What a small helical binder needs against a Rieske 2Fe-2S domain-containing protein

Target, a Rieske 2Fe-2S domain-containing protein from Sphingobacteriales (possibly one domain of it): MNRRDFIHTSCLTCAASVGILSLLQSCTTNKYVSNFKIDQKKLSVKRAEFTVVKKGKTIQQKFILLKPETSPFPIALYQLPNDQFKALYLECSHQGCELNPYETALVCPCHGAEFNTKGEVTQGPAEASLKTFVTSSDAENVYIQLA
Starting binder, a 64-residue minibinder: DRRETLEAILRFLEEFDWRKISQPLQRMAAEAKSEEERQRIKRIIEGLVFIRFIMKQRLRELLA

Backbone model:
Amino acid sequence: MNRRDFIHTSCLTCAASVGILSLLQSCTTNKYVSNFKIDQKKLSVKRAEFTVVKKGKTIQQKFILLKPETSPFPIALYQLPNDQFKALYLECSHQGCELNPYETALVCPCHGAEFNTKGEVTQGPAEASLKTFVTSSDAENVYIQLA
Amino acid sequence: DRRETLEAILRFLEEFDWRKISQPLQRMAAEAKSEEERQRIKRIIEGLVFIRFIMKQRLRELLA
């Protein structure tokens, strides 16, 4: 076998391990909600988008991801206690890397900064909170003021 | 004891200078010969930082 075949075999073994972890993350964290409307810089999305059915059970997701075409970074819309919402712009305040959102935190892969679901820094090197958007809601929808 | 060990591991993960892992890997990505190789390195960085976050989360649950 030549060097190219050895490299491919080694890469497949390493990639299988990392790929499995990445696939699990992608299945749980990277799915964008496309069912939203924008009218004059106000995004509306149905509350029902937080609800998923898994194995016959209804589950409330802690957040949903939105990526309007005009937004350079995604927006994580978190559902907080007492019918509150937080819309976080997924640009890391340290050096502008895209954040990976999770149920209780947002994590920057570039330098390891972490933020809570209010957008506040919980792990350096970031020092500033994330950009947020004003939110409101009614019985059927959540609204995000994009501008 | 067990609690002291878990607390020490958590402190290590919280205080670890992530740049010691991320900077060499980012340099490797910048020197990558193909976009495919660059993306694989990016996925490794993302996987490692996620593992650190999960380990801290699990340790905090055990210590609660």

Rieske domains typically hold an iron-sulfur cluster with two cysteines and two histidines. The site here combines the target's strand residues N100, A105, V107, C108, G112 and E114 with loop residues such as Y102, P109, C110, H111 and Q123. Structures and outcomes alike are computed; nothing here was measured.

The starting binder meets this surface mainly with two helices. On helix 2, W18 and R19 pack on the target's H111, and the side chains of W18 and S22 hydrogen-bond to the backbone of P109 and C110. On helix 3, I45, E46 and V49 lie against P109, F50 against Y102, and F53 against A105, V107 and E114. R52 and K56 form salt bridges with E114. Helix 1 adds one hydrogen bond, from the backbone of E14 to Q123. This binder is the first parent sequence; a substitution is carried forward only when its design ranks higher.

1. Step 1 combines R to H at position 40 with R to V at position 52, and the pair is predicted to impair binding. Both sites are on helix 3. R40 has no steady target contact, but R52 hydrogen-bonds to the backbone of G112 and pairs with E114. Valine has neither the charge nor the polar group for those roles, a likely reason for the drop. The model finds no reliable placement for the variant, so its contacts cannot be read. The parent sequence stays.

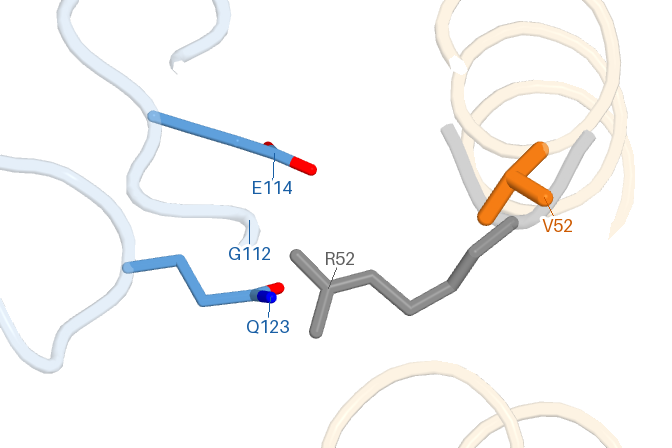
R to V at position 52, near the target's G112, E114 and Q123, with the old side chain gray, the new one orange and the target's residues blue. Each close-up shows one of several predicted models, with close polar atoms joined by dashes; the text counts only contacts that most of the models share.

2. Step 2 pairs R to N at position 40 with F to W at position 50, and the design comes out behind in the prediction. F50, on helix 3, packs on the target's Y102, while R40 again has no steady contact to lose. Tryptophan is also aromatic but larger, so it may not fit where phenylalanine does. No trustworthy pose emerges to test that idea, and the parent sequence is kept.

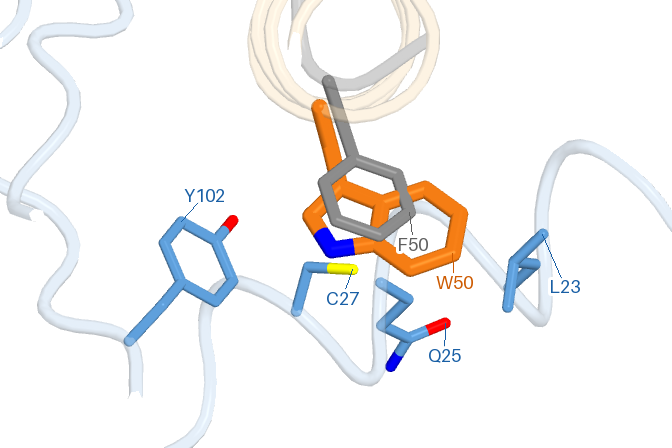
F to W at position 50, with the target's L23, Q25, C27 and Y102.

3. Step 3 makes two substitutions on helix 3, F to L at position 50 and F to V at position 53; the result is inferior by the score. In the parent sequence, F50 covers Y102 and F53 rests on A105, V107 and E114. Both replacements are greasy but smaller and not aromatic, so lost contact area is a plausible cause. The two effects cannot be separated, and the parent sequence remains.

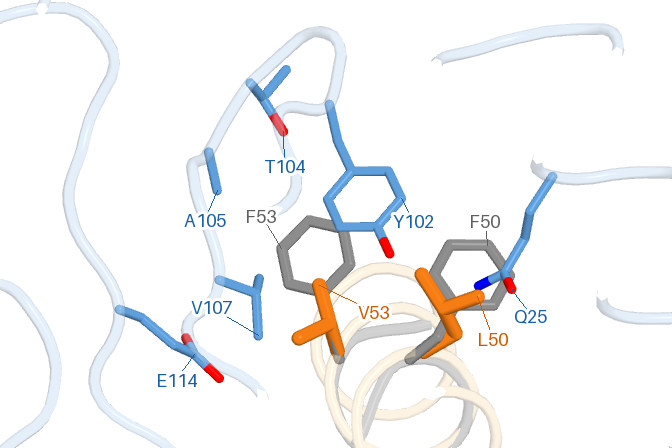
F to L at position 50 and F to V at position 53, laid onto the earlier pose beside the target's Q25, Y102, T104, A105, V107 and E114.

4. Step 4 changes R to M at position 2 and W to M at position 18, and predicted affinity rises by a large margin. Position 2, on helix 1, has no steady contact before or after. On helix 2, M18 still packs on H111 but gives up W18's contact with G112 and its hydrogen bond to P109. The binder shifts: R19 now reaches P125, Q26 hydrogen-bonds to H111 and E46 to N100, while V49 leaves V107. The slimmer methionine may allow this resettling, though the pair was tested together. Both substitutions enter the new parent sequence.

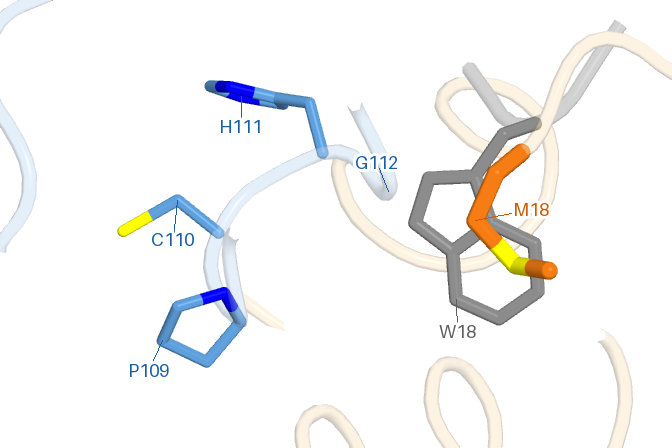
W to M at position 18, with the target's P109, C110, H111 and G112.

5. Step 5 brings F to M at position 50 and I to A at position 51, and the design ranks much lower. M50 still packs on Y102 and adds V107, so the loss is not a simple absence of contact there. Position 51, also on helix 3, has no steady target contact. The pose shifts, however, and the hydrogen bonds from S22 to C110 and from E46 to N100 disappear. Which substitution is to blame is unclear; the parent sequence from step 4 stands.

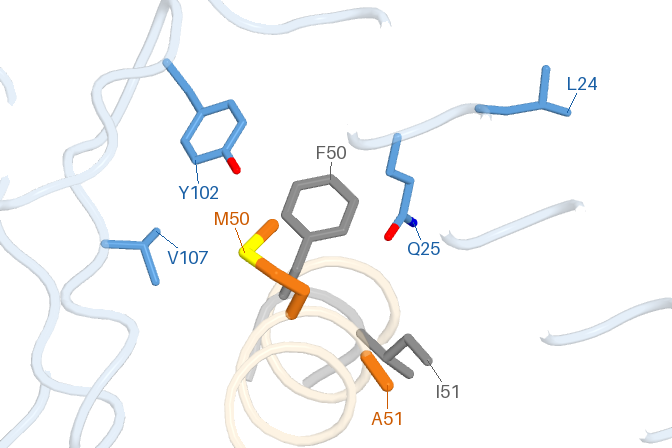
F to M at position 50 and I to A at position 51, near the target's L24, Q25, Y102 and V107.

6. Step 6 tries E to R at position 14 and F to R at position 53, and is predicted to impair binding severely. E14 bonds to Q123 through its backbone, which any residue has. F53 packs on Y102, A105, V107 and E114, a largely greasy patch where a charged arginine is probably poorly suited. The variant has no dependable pose, and the parent sequence is unchanged.

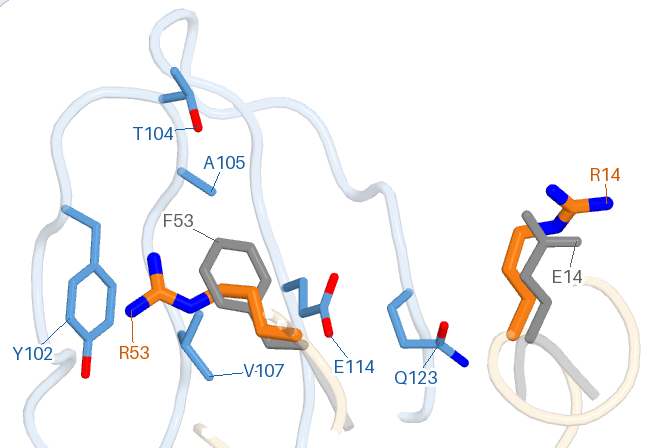
E to R at position 14 and F to R at position 53, laid onto the earlier pose beside the target's Y102, T104, A105, V107, E114 and Q123.

7. Step 7 swaps K to R at position 56 and Q to D at position 57, both on helix 3, and predicted affinity falls sharply. R56 keeps the salt bridge with E114 but loses the hydrogen bond to Q123; position 57 only grazes T104 either way. Elsewhere, E14 loses Q123, M18 loses H111, and R52 trades the G112 backbone for E114 and Q123. Positive charge at position 56 is therefore not enough by itself, at least alongside D57. The parent sequence holds.

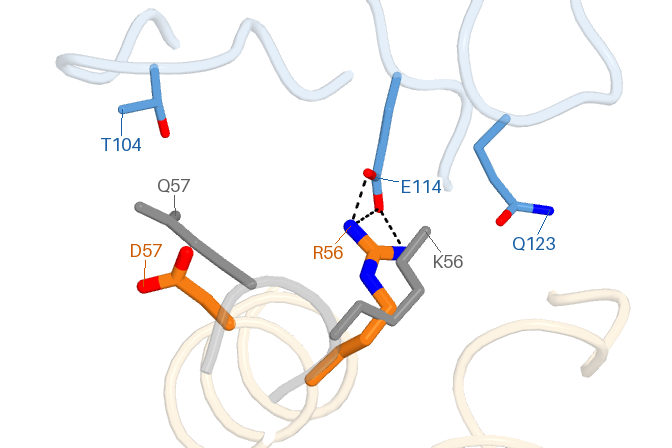
K to R at position 56 and Q to D at position 57, with the target's T104, E114 and Q123.

8. Step 8 joins E to I at position 46 with F to L at position 50, and the design is far inferior by the score. E46, on helix 3, packs on P109 and hydrogen-bonds to N100; F50 packs on Y102. Isoleucine cannot make that side-chain hydrogen bond, and leucine is smaller than phenylalanine, so either change may contribute. With no settled pose, their shares stay unknown. The parent sequence is retained.

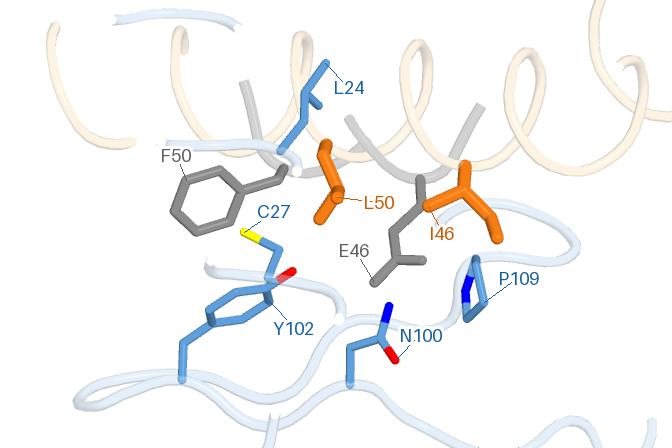
E to I at position 46 and F to L at position 50, near the target's L24, C27, N100, Y102 and P109.

9. Step 9 puts W at position 50 and L at position 53, both in place of F, and comes out far behind in the prediction. The parent residues cover Y102 and, through F53, also A105, V107 and E114. One replacement is larger and the other smaller, so a mismatch in size is a reasonable guess. The modelled placement is again too uncertain to show more, and the parent sequence does not change.

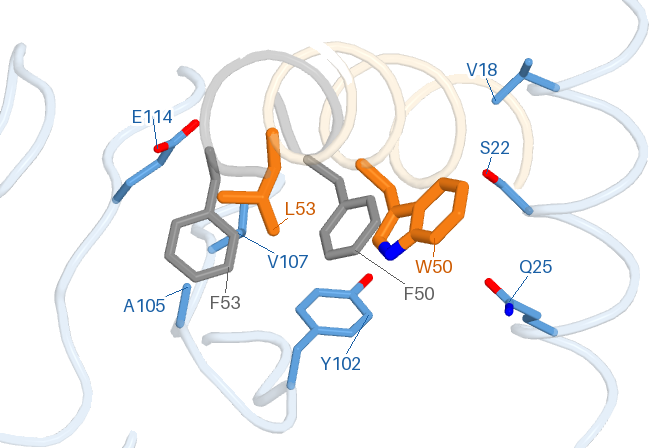
F to W at position 50 and F to L at position 53, with the target's V18, S22, Q25, Y102, A105, V107 and E114.

10. Step 10 introduces Q to H at position 26 and E to K at position 46, and the pair is predicted to improve binding. On helix 2, H26 keeps the hydrogen bond to the C110 backbone and now packs on C110 and H111, where Q26 had hydrogen-bonded to H111. K46 still packs on P109 but loses N100. Nearby, S22 exchanges its bond to the C110 backbone for a hydrogen bond and packing on H111. Histidine's flat aromatic ring may favor the added packing, though the gain belongs to the pair. Both join the parent sequence.

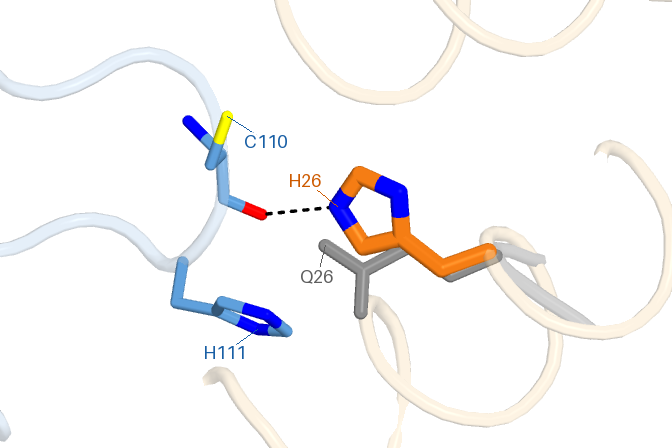
Q to H at position 26, with the old binder laid onto the new pose and the target's C110 and H111 shown.

11. Step 11 replaces R with H at position 19 and I with L at position 45, and the design ranks far lower. H19 still packs on P125 but no longer on H111. L45, on helix 3, keeps the same light touch on P109 and C110 as I45. Hydrogen bonds from S22 to H111 and from R52 to G112 also go. Histidine's shorter reach may explain the lost packing at position 19. The parent sequence from step 10 continues.

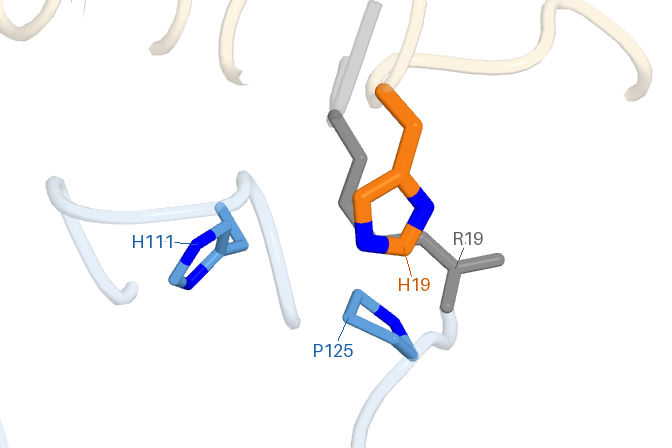
R to H at position 19, beside the target's H111 and P125.

12. Step 12 carries M to E at position 18 and F to M at position 53, and predicted affinity drops steeply. M18 packs on H111, while F53 spans Y102, A105, V107 and E114. The first substitution puts a charge in place of a greasy side chain; the second removes an aromatic ring. Either could hurt, and without a reliable pose they cannot be told apart. The parent sequence stays in place.

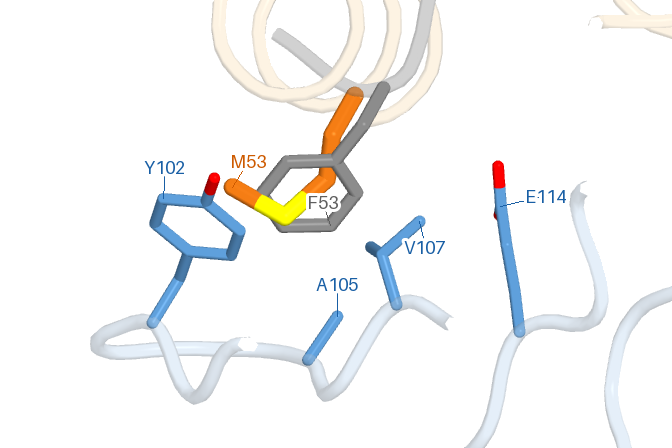
F to M at position 53, with the target's Y102, A105, V107 and E114.

13. Step 13 alters two helix 2 sites, R to D at position 19 and S to Q at position 22, and the result is much inferior by the score. D19 merely brushes H111 and loses P125, and Q22 gives up both its hydrogen bond and its packing on H111 for a faint touch on C110. The pose shifts, and M18 leaves H111 too. Aspartate is shorter than arginine and opposite in charge, which probably weakens position 19. The parent sequence survives.

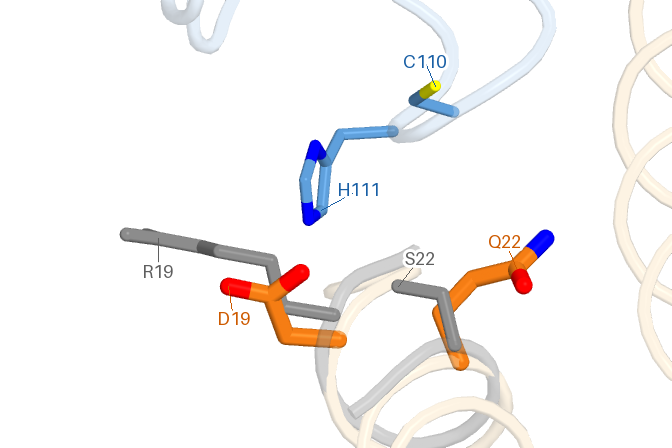
R to D at position 19 and S to Q at position 22, with the old binder laid onto the new pose beside the target's C110 and H111.

14. Step 14 sets K to N at position 46 and I to M at position 51, and this is predicted to impair binding greatly. N46 hydrogen-bonds to N100 but no longer packs on P109, perhaps because its side chain is shorter. Position 51 still has no steady contact. In the shifted pose, M18 moves from H111 to G112, R19 loses P125, and S22 and H26 bond to the backbones of C110 and P109. New hydrogen bonds evidently do not rescue the score. The parent sequence is kept.

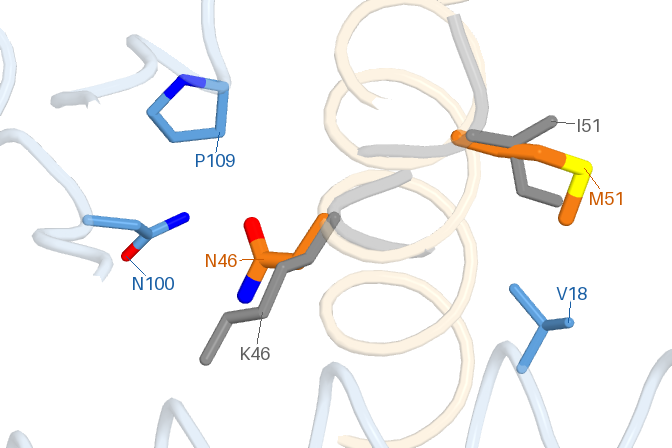
K to N at position 46 and I to M at position 51, with the old binder laid onto the new pose near the target's V18, N100 and P109.

15. Step 15 exchanges M for S at position 18 and F for D at position 53, and the design falls far behind in the prediction. Both parent residues supply greasy packing, M18 on H111 and F53 on Y102, A105, V107 and E114. Serine is small and polar, and aspartate carries the same negative charge as E114, so both look ill-suited. No firm pose shows which matters more. The parent sequence persists.

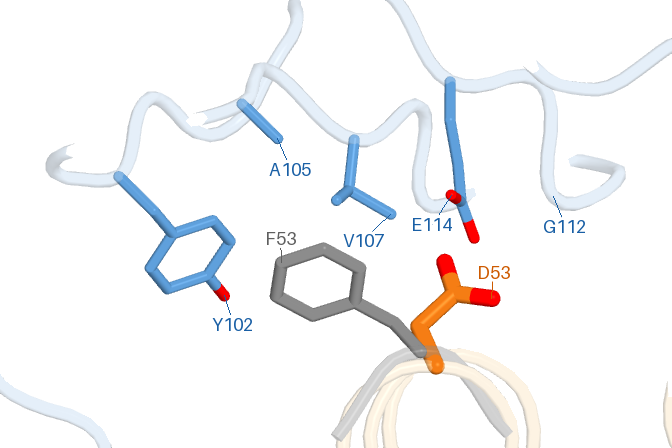
F to D at position 53, laid onto the earlier pose with the target's Y102, A105, V107, G112 and E114.

16. Step 16 installs Y for S at position 22 and F for G at position 47, and the design ranks far below its parent. Y22 still packs on H111 but loses the hydrogen bond there. F47, on helix 3, makes no steady target contact. The pose shifts: M18 loses H111, and R19 loses both H111 and P125, despite new hydrogen bonds from H26 to H111 and R52 to Q123. Tyrosine's bulk may crowd its neighbors, though F47 could also contribute. The parent sequence is unaltered.

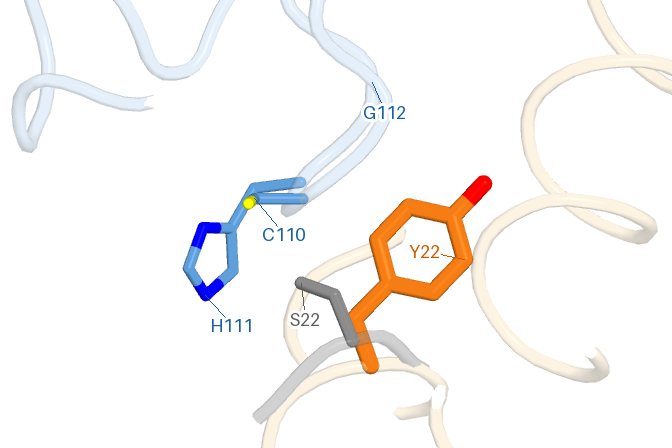
S to Y at position 22, near the target's C110, H111 and G112.

The best design overall is therefore the one from step 10, carrying M2, M18, H26 and K46, and it is predicted to be far superior to the starting binder.
Final binder: DMRETLEAILRFLEEFDMRKISQPLHRMAAEAKSEEERQRIKRIIKGLVFIRFIMKQRLRELLA

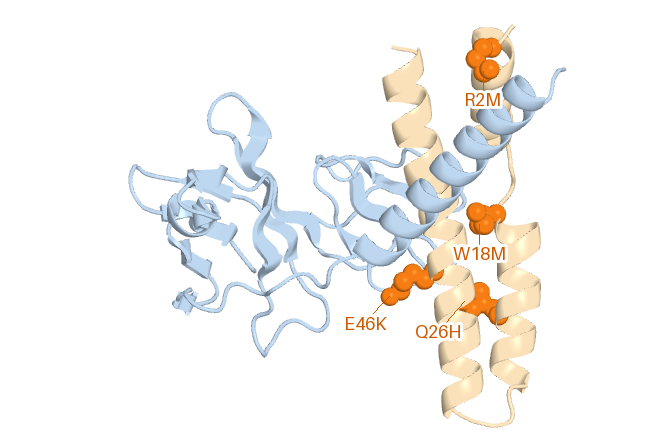
The whole final complex, with the target pale blue, the binder pale orange and the side chains that differ from the start as orange spheres.

What does this target want from a binder? The predictions favor a helix 2 that settles closely around H111. Position 18 does best with methionine, a greasy side chain slimmer than tryptophan; the designs with glutamate or serine there fail. Position 19 favors a long arginine over histidine or aspartate, and position 22 a small serine over glutamine or tyrosine. Histidine suits position 26, but it was tested only together with K46.

On helix 3, the predictions favor phenylalanine at positions 50 and 53, facing Y102 and the A105 and V107 strand. Every replacement tried at either site, greasy, larger or charged, belongs to a losing design, though always with a second substitution. Position 46 seems to need packing on P109 more than a hydrogen bond to N100. Arginine at position 52 and lysine at position 56 suit the polar edge formed by G112, E114 and Q123.

The things to avoid are charge in the greasy patch, bulk at position 22, and trust in any single contact: several losing designs keep or gain contacts while the rest of the interface slips. Because substitutions came in pairs, these preferences remain provisional.